# Varying a minibinder against a Streptomyces response regulator

The starting design was a 93-residue minibinder that laid two helices against a Streptomyces response regulator transcription factor, possibly a single domain of it. Every structure and every verdict on binding here came from computation, not measurement.

Target sequence: MTLTPRERQVLLLLAGGAGNASIAYRLGVVERTTKKHVTSILEKLRVSSRLGAALVAHQHHRELCGQAAGAVPVPGGTPAPRSTTSK

Starting design: PERVKVRIRLRSSSLLANALAFYRVGQTINKVIDKYPPNSRVKVRLRVKKRDGSEYIYDFDFKAKDIIEYLEGSFEVFYQPNLKEVEADIEVD

Modelled complex:
Amino acid sequence: MTLTPRERQVLLLLAGGAGNASIAYRLGVVERTTKKHVTSILEKLRVSSRLGAALVAHQHHRELCGQAAGAVPVPGGTPAPRSTTSK
Amino acid sequence: PERVKVRIRLRSSSLLANALAFYRVGQTINKVIDKYPPNSRVKVRLRVKKRDGSEYIYDFDFKAKDIIEYLEGSFEVFYQPNLKEVEADIEVD
Repeated sequence: MTLTPRERQVLLLLAGGAGNASIAYRLGVVERTTKKHVTSILEKLRVSSRLGAALVAHQHHRELCGQAAGAVPVPGGTPAPRSTTSK
Repeated sequence: PERVKVRIRLRSSSLLANALAFYRVGQTINKVIDKYPPNSRVKVRLRVKKRDGSEYIYDFDFKAKDIIEYLEGSFEVFYQPNLKEVEADIEVD
């Protein structure tokens, strides 16, 4: 399954619980355009809900988080967040 | 300024449980930040408890308009295996 870069951004926002208004704002488009992206993504993923899309996002983690794969550092944090004692 | 806490207990080690936790925490954050201007400062602390008893803290500091940067980073946190509990402490200035 292949999503466009815009569709990947929308899918991540959906998976993270963002509403259509918030997605539209982030992408710089009107809400109607966002609804089209959401509908297209749900159809491509063969799911009927935002939570279903969130599950698929987790199944396709590599495609959403880029080619650096799996070990992407958390923005604004340190790359060693495994224990409070290792801060 | 507002401070909100949400705690998610994951009953199983599954992608569905992880996906739900990510969705619910993000939903809470969006509801809170939607009440504030786009340049409002948001701080999120994720306290992660793993099933082996280990605990981790992930801190995020971003502007409300930049929620997708938080989601990109935190997605990795919620993708981890063996999550038992995640507590999000959300602060907006």

On binder helix 1, Leu15, Ala19 and Leu20 covered the target helix bearing Leu51, Leu55 and His58, while Phe22, Tyr23 and Asn30 followed the target's Gly16–Ala18 loop. On helix 2, Ile68 and Leu71 met target Leu13, Phe75 lay among target Leu12, Ala57, His58 and His61, and Glu76 and Tyr79 also reached target His61. Each variant was built on the incumbent, the best design so far, and compared with it.

## 1. L16E/L71M

L16E/L71M was predicted to bind about as tightly as the start and was not kept. Glu16 leaned more closely on target Leu55, while Met71 retained target Gly16 but left Leu12 and Leu13. A new salt bridge between binder Asp34 and target Arg26 may have offset that lost hydrophobic packing.

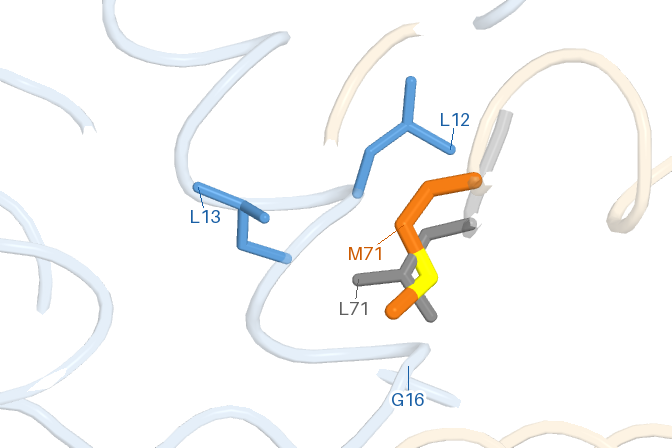
L71M is shown with the old side chain gray, the new one orange, and target Leu12, Leu13 and Gly16 blue. Dashes in these pictures mark polar contacts in a single prediction; a bond that most other predictions lack is treated as absent in the text.

## 2. Y79S

With Y79S, predicted binding held level and the incumbent stayed. The tyrosine ring had rested on target His58 and His61, which serine only grazed, and the pose shifted. A large side chain seemed dispensable here.

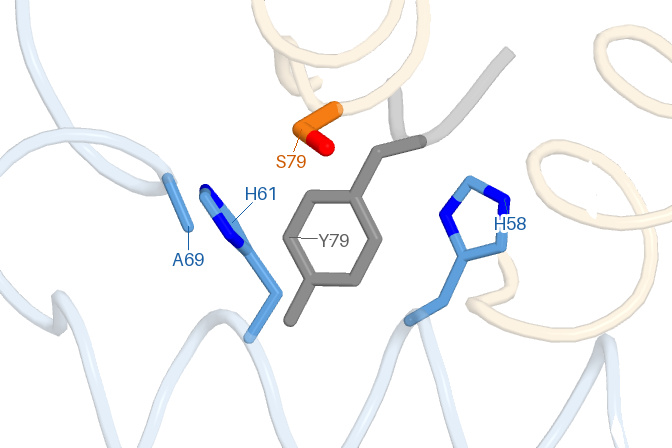
Y79S is shown beside target His58 and His61.

## 3. D59E/E76I/Y79F

The modelled interface deteriorated with D59E/E76I/Y79F. Ile76 could not supply glutamate's hydrogen bond to target His61 and met target Pro73 instead. Phe79 kept target His58 but also left His61, while binder position 59 had no lasting contact either way. Loosening around that histidine was a plausible cause, though no change was isolated.

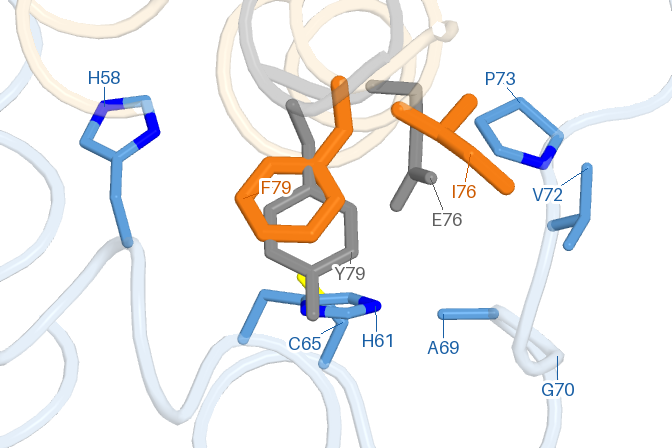
E76I and Y79F appear with target His58, His61 and Pro73.

## 4. N30A/Y79F

N30A/Y79F was predicted to bind far more weakly. Binder Asn30 had touched target Ala18 and hydrogen-bonded to target Ser22, a bond alanine's methyl group cannot make. The variant could not be placed reliably, and the effects of losing the amide and the Tyr79 hydroxyl could not be separated.

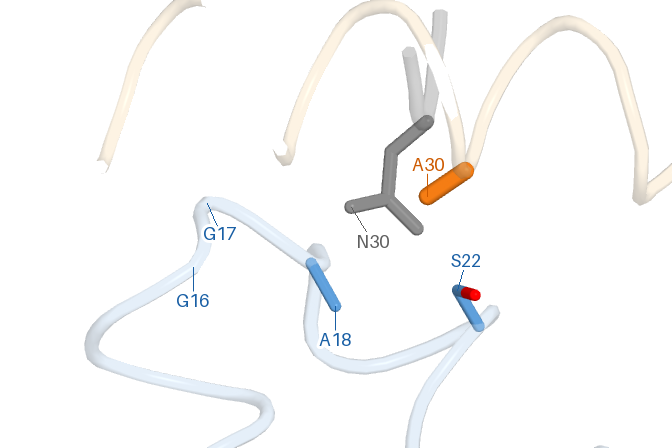
N30A is drawn near target Ala18 and Ser22.

## 5. F22D/I57T/I68R

Predicted binding fell steeply with F22D/I57T/I68R, and no dependable pose emerged. Phe22 had contacted target Leu12, Ala15, Gly16 and His58, Ile68 had met target Gln9 and Leu13, and Ile57 had been peripheral. Putting charges against largely nonpolar surfaces was probably costly, since buried charges must shed water.

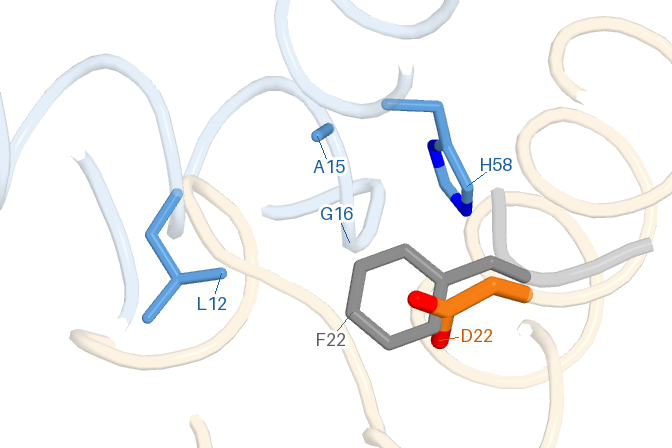
F22D, laid onto the earlier design's pose, is shown with target Leu12, Ala15, Gly16 and His58.

## 6. N18T/F22Q/F75M

N18T/F22Q/F75M left predicted binding essentially unchanged and was set aside. Binder position 18 still skimmed target His58, and Gln22 gave up most of the ring's packing. Met75 held target Leu12, Ala57 and His61, suggesting that a flexible hydrophobic chain could stand in for phenylalanine.

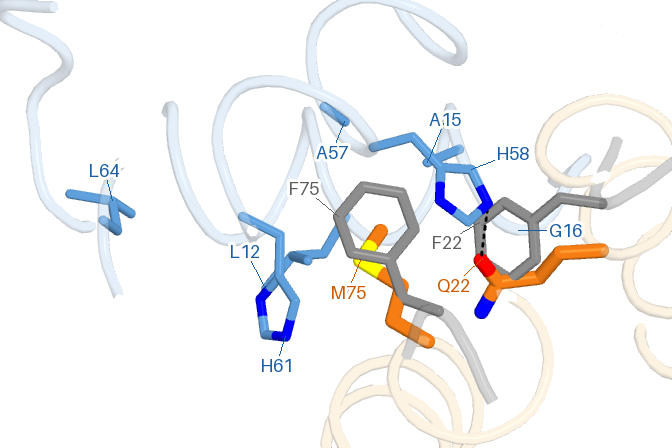
F75M and F22Q appear among target Leu12, Ala15, Ala57, His58 and His61.

## 7. F22H

F22H was predicted to bind more tightly and became the incumbent. The smaller, more polar ring kept only target His58, so its own contacts did not explain the gain. Helix 1 may have seated better, since binder Ala19, Tyr23 and Ile33 picked up target Leu55, Ala15 and Arg26, respectively.

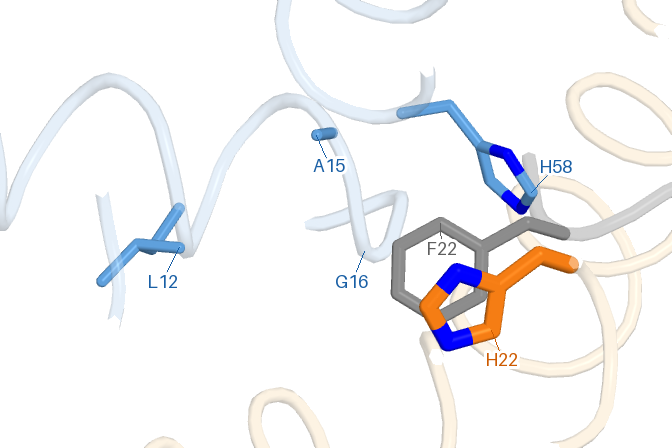
F22H is shown with target Leu12, Ala15, Gly16 and His58.

## 8. D34E/R47E/E76F

Under D34E/R47E/E76F, the modelled interface deteriorated sharply. In the incumbent, Asp34 had hydrogen-bonded to target Ser22 and paired with target Arg26, and Glu76 had done likewise with target His61 and Arg62. The pose shifted, the longer Glu34 found no steady partner, and Phe76 met target Pro79 instead. Binder position 47 stayed out of contact, making the lost polar links the likelier cause.

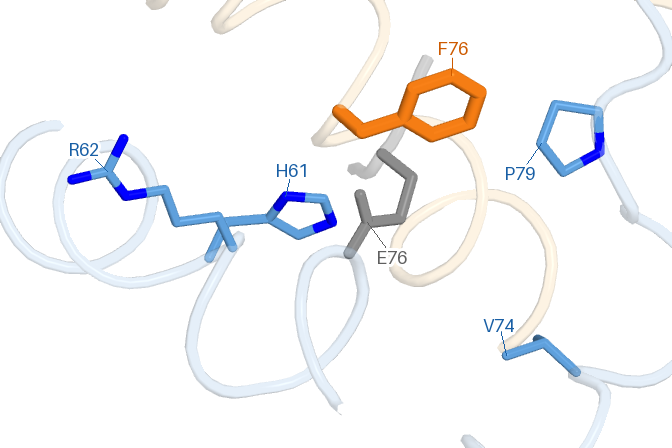
E76F is drawn with target His61, Arg62, Val74 and Pro79.

## 9. F75N

F75N alone was predicted to bind much more weakly. Phe75 had spanned target Leu12, Ala15, His58 and His61, and with asparagine there was no trustworthy pose. A short polar amide apparently could not fill this site between target helices.

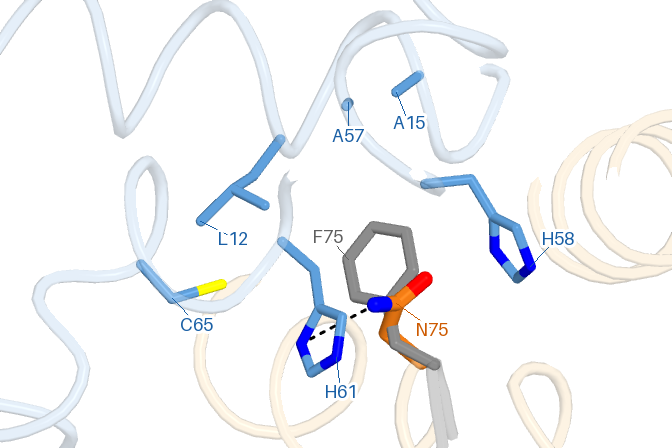
F75N appears with target Leu12, Ala15, His58 and His61.

## 10. Y23A

Y23A made little difference to predicted binding, so tyrosine stayed. Its ring had covered target Ala15, Gly17 and Leu51, whereas alanine merely brushed the stretch around target Gly16. Binder Leu16 took up contact with target Leu51, perhaps compensating.

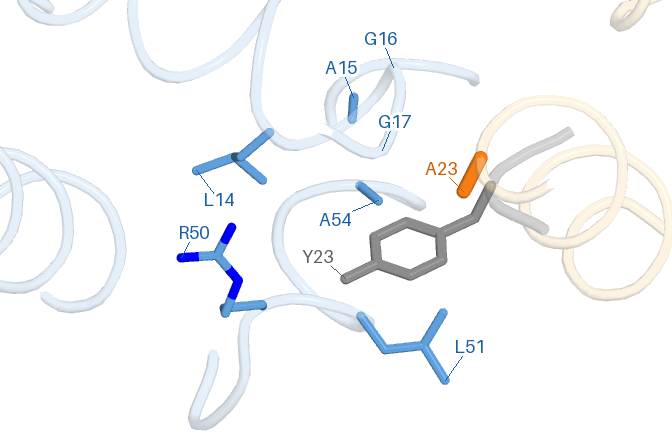
Y23A is shown near target Ala15, Gly17 and Leu51.

## 11. A19K

The A19K variant was predicted to bind more weakly. Lysine still reached target Leu55 and His58, but binder Leu15, a turn away, lost target Leu55 and Gln59. The long, charged chain may have disturbed the close approach that alanine allowed.

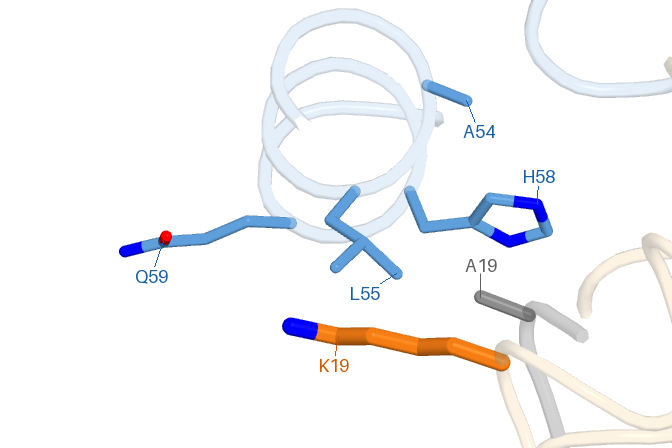
A19K is drawn beside target Leu55, His58 and Gln59.

## 12. L16Y/I33P/I67L

L16Y/I33P/I67L made the modelled interface deteriorate. Tyr16 remained marginal, Pro33 kept target Arg26, and Leu67 added target Leu13. However, binder Asp34 lost its bonds to target Ser22 and Arg26. Proline, which lacks a backbone amide hydrogen, may have distorted the helix next to it, although it was not tested alone.

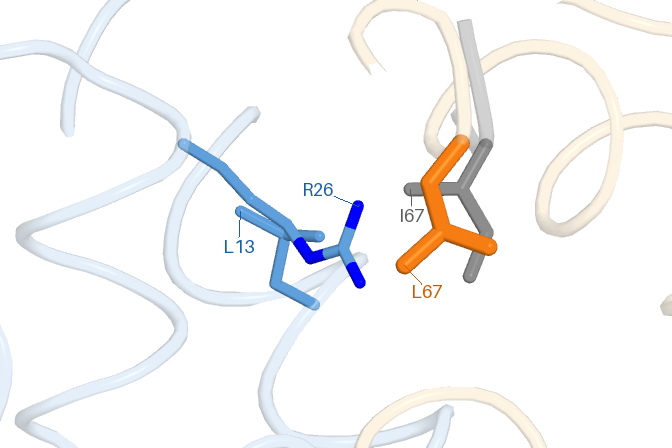
I67L appears with target Leu13 and Arg26.

## 13. R47H/L71F/F78M

Weaker binding was predicted for R47H/L71F/F78M. His47 stayed clear of the target, Phe71 met target Leu13 and Gly16 as leucine had, and position 78 still hardly reached target His58. The contacts offered no clear explanation.

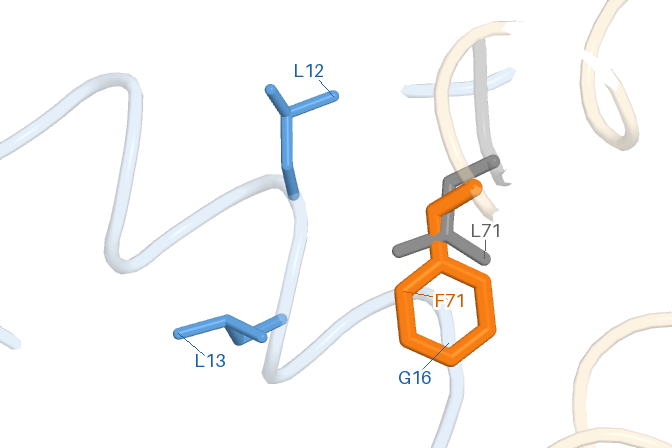
L71F is shown beside target Leu12, Leu13 and Gly16.

## 14. E76S

The single change E76S was predicted to bind more weakly. Serine touched target Pro73 but lost glutamate's hydrogen bond to target His61 and salt bridge to target Arg62. It probably lacked the reach and charge for this polar patch.

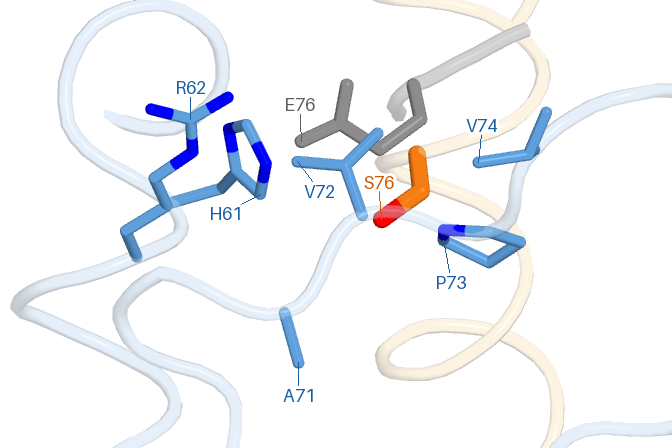
E76S is drawn with target His61, Arg62 and Pro73.

## 15. L71Y/E72N

The modelled interface deteriorated greatly with L71Y/E72N. Tyr71 kept leucine's partners and added a hydrogen bond to the backbone of target Gly16, but Asn72 let go of target Cys65. Binder Leu15, Ile68 and Phe75 also lost packing. Either the added bulk or the missing carboxylate could have unsettled the fit.

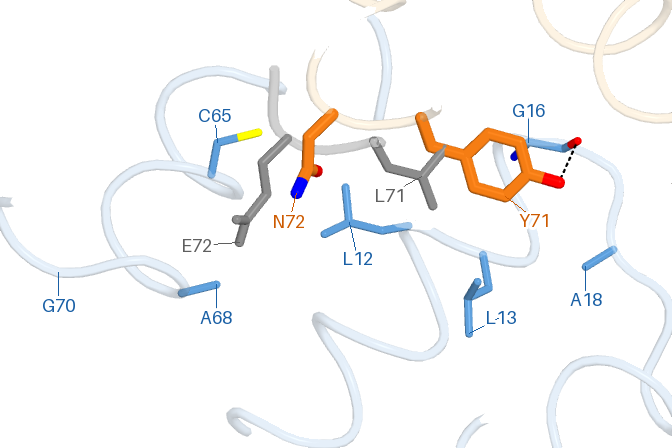
L71Y and E72N appear with target Leu12, Leu13, Gly16 and Cys65.

## 16. S54T/E55V

With S54T/E55V the modelled interface improved, and both changes joined F22H in the incumbent. Neither position held a steady target contact before or after, though binder Glu72 gained a salt bridge to target Arg8. Threonine and valine are β-branched and suit strands, so the benefit may have come indirectly through binder strand 3.

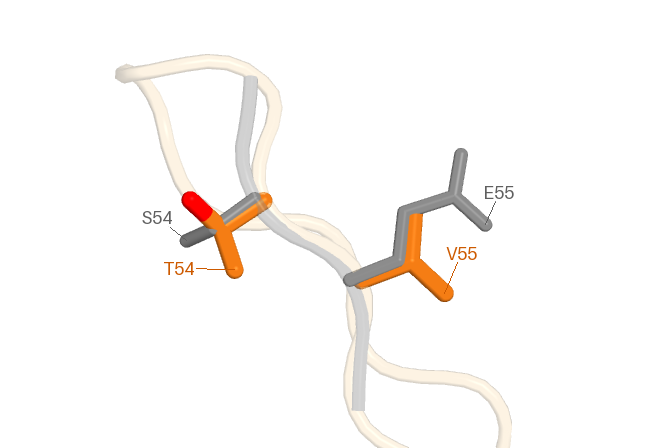
E55V and S54T are shown with the old binder laid onto the new pose and no target residue near enough to draw.

## 17. L71H/F75M/Y79S

L71H/F75M/Y79S was predicted to bind more tightly and was carried forward. His71 kept target Leu13 and Gly16. Met75 traded target Leu12 for Cys65 while retaining Ala57, His58 and His61, and Ser79 hydrogen-bonded to target His58. Binder His22 and Gln27 gained hydrogen bonds to the target backbone at Ala15 and Gly16. Slimmer side chains at 75 and 79 may have let the helices settle closer, but both changes had appeared in neutral variants, so the credit belonged to the combination in this background.

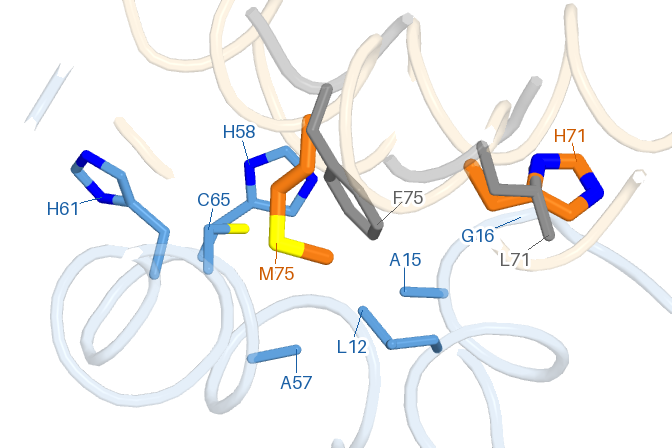
F75M and L71H are drawn among target Leu12, Gly16, Ala57, His58, His61 and Cys65.

## 18. E76P

E76P weakened predicted binding, and the incumbent stood. By now Glu76 only skimmed the target, whereas proline rested on target His61. Yet binder Ala19, His22 and Gln27 each lost an interaction, suggesting that proline strained helix 2 and disturbed the wider fit.

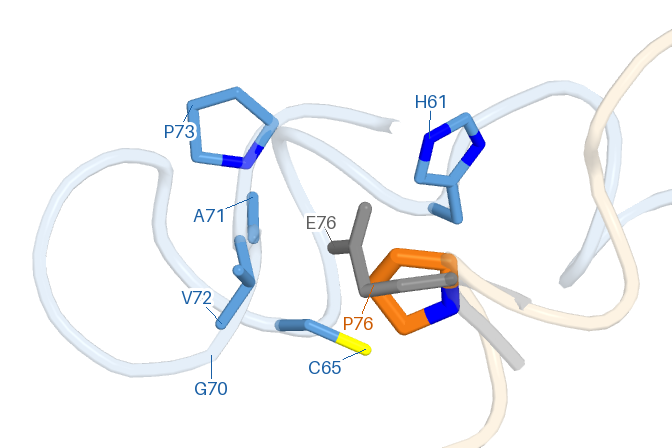
E76P appears near target His61, Cys65 and Val72.

## The final design

The best design was variant 17, carrying F22H/S54T/E55V/L71H/F75M/Y79S. It was predicted to bind far more tightly than the start, with a confidently modelled interface. Beyond the helices, binder Val55 and Ile57 formed backbone hydrogen bonds with target Ala80 and Thr78.

Final sequence: PERVKVRIRLRSSSLLANALAHYRVGQTINKVIDKYPPNSRVKVRLRVKKRDGTVYIYDFDFKAKDIIEYHEGSMEVFSQPNLKEVEADIEVD

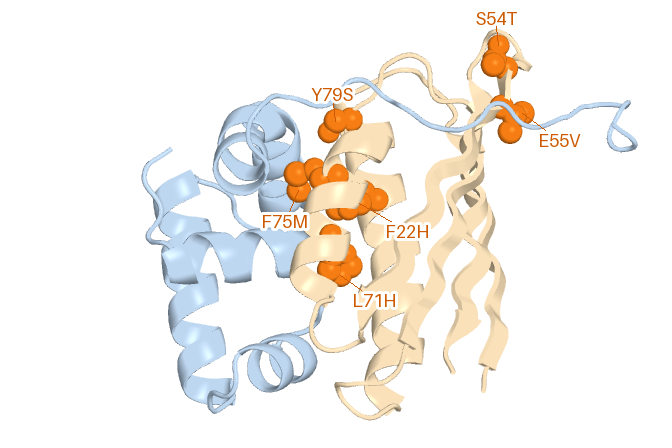
The whole final complex shows the target in pale blue, the binder in pale orange, and side chains differing from the start as orange spheres.

## What this target wants

The predictions favored a hydrophobic side chain at binder position 75, phenylalanine or methionine, against target Ala57, His58 and His61. On helix 1 they preferred alanine to lysine at 19, within the nonpolar patch formed with Leu15 and Leu20, and histidine to phenylalanine at 22. Large rings were dispensable at 23 and 79. His71, Met75 and Ser79 were favored as a set, as were the β-branched strand residues at 54 and 55.

Around this core, the better-ranked designs kept polar side chains: Asn30 by the target's Gly16 loop, Asp34 facing target Ser22 and Arg26, and Glu72 near target Arg8, although none was varied alone. Glutamate was also preferred at 76, where every replacement came with weaker predicted binding.

The predictions argued against a short polar residue at 75 and proline in the contact helices. Less certainly, because other changes accompanied them, they also disfavored charges at 22 and 68 and phenylalanine or tyrosine at 71.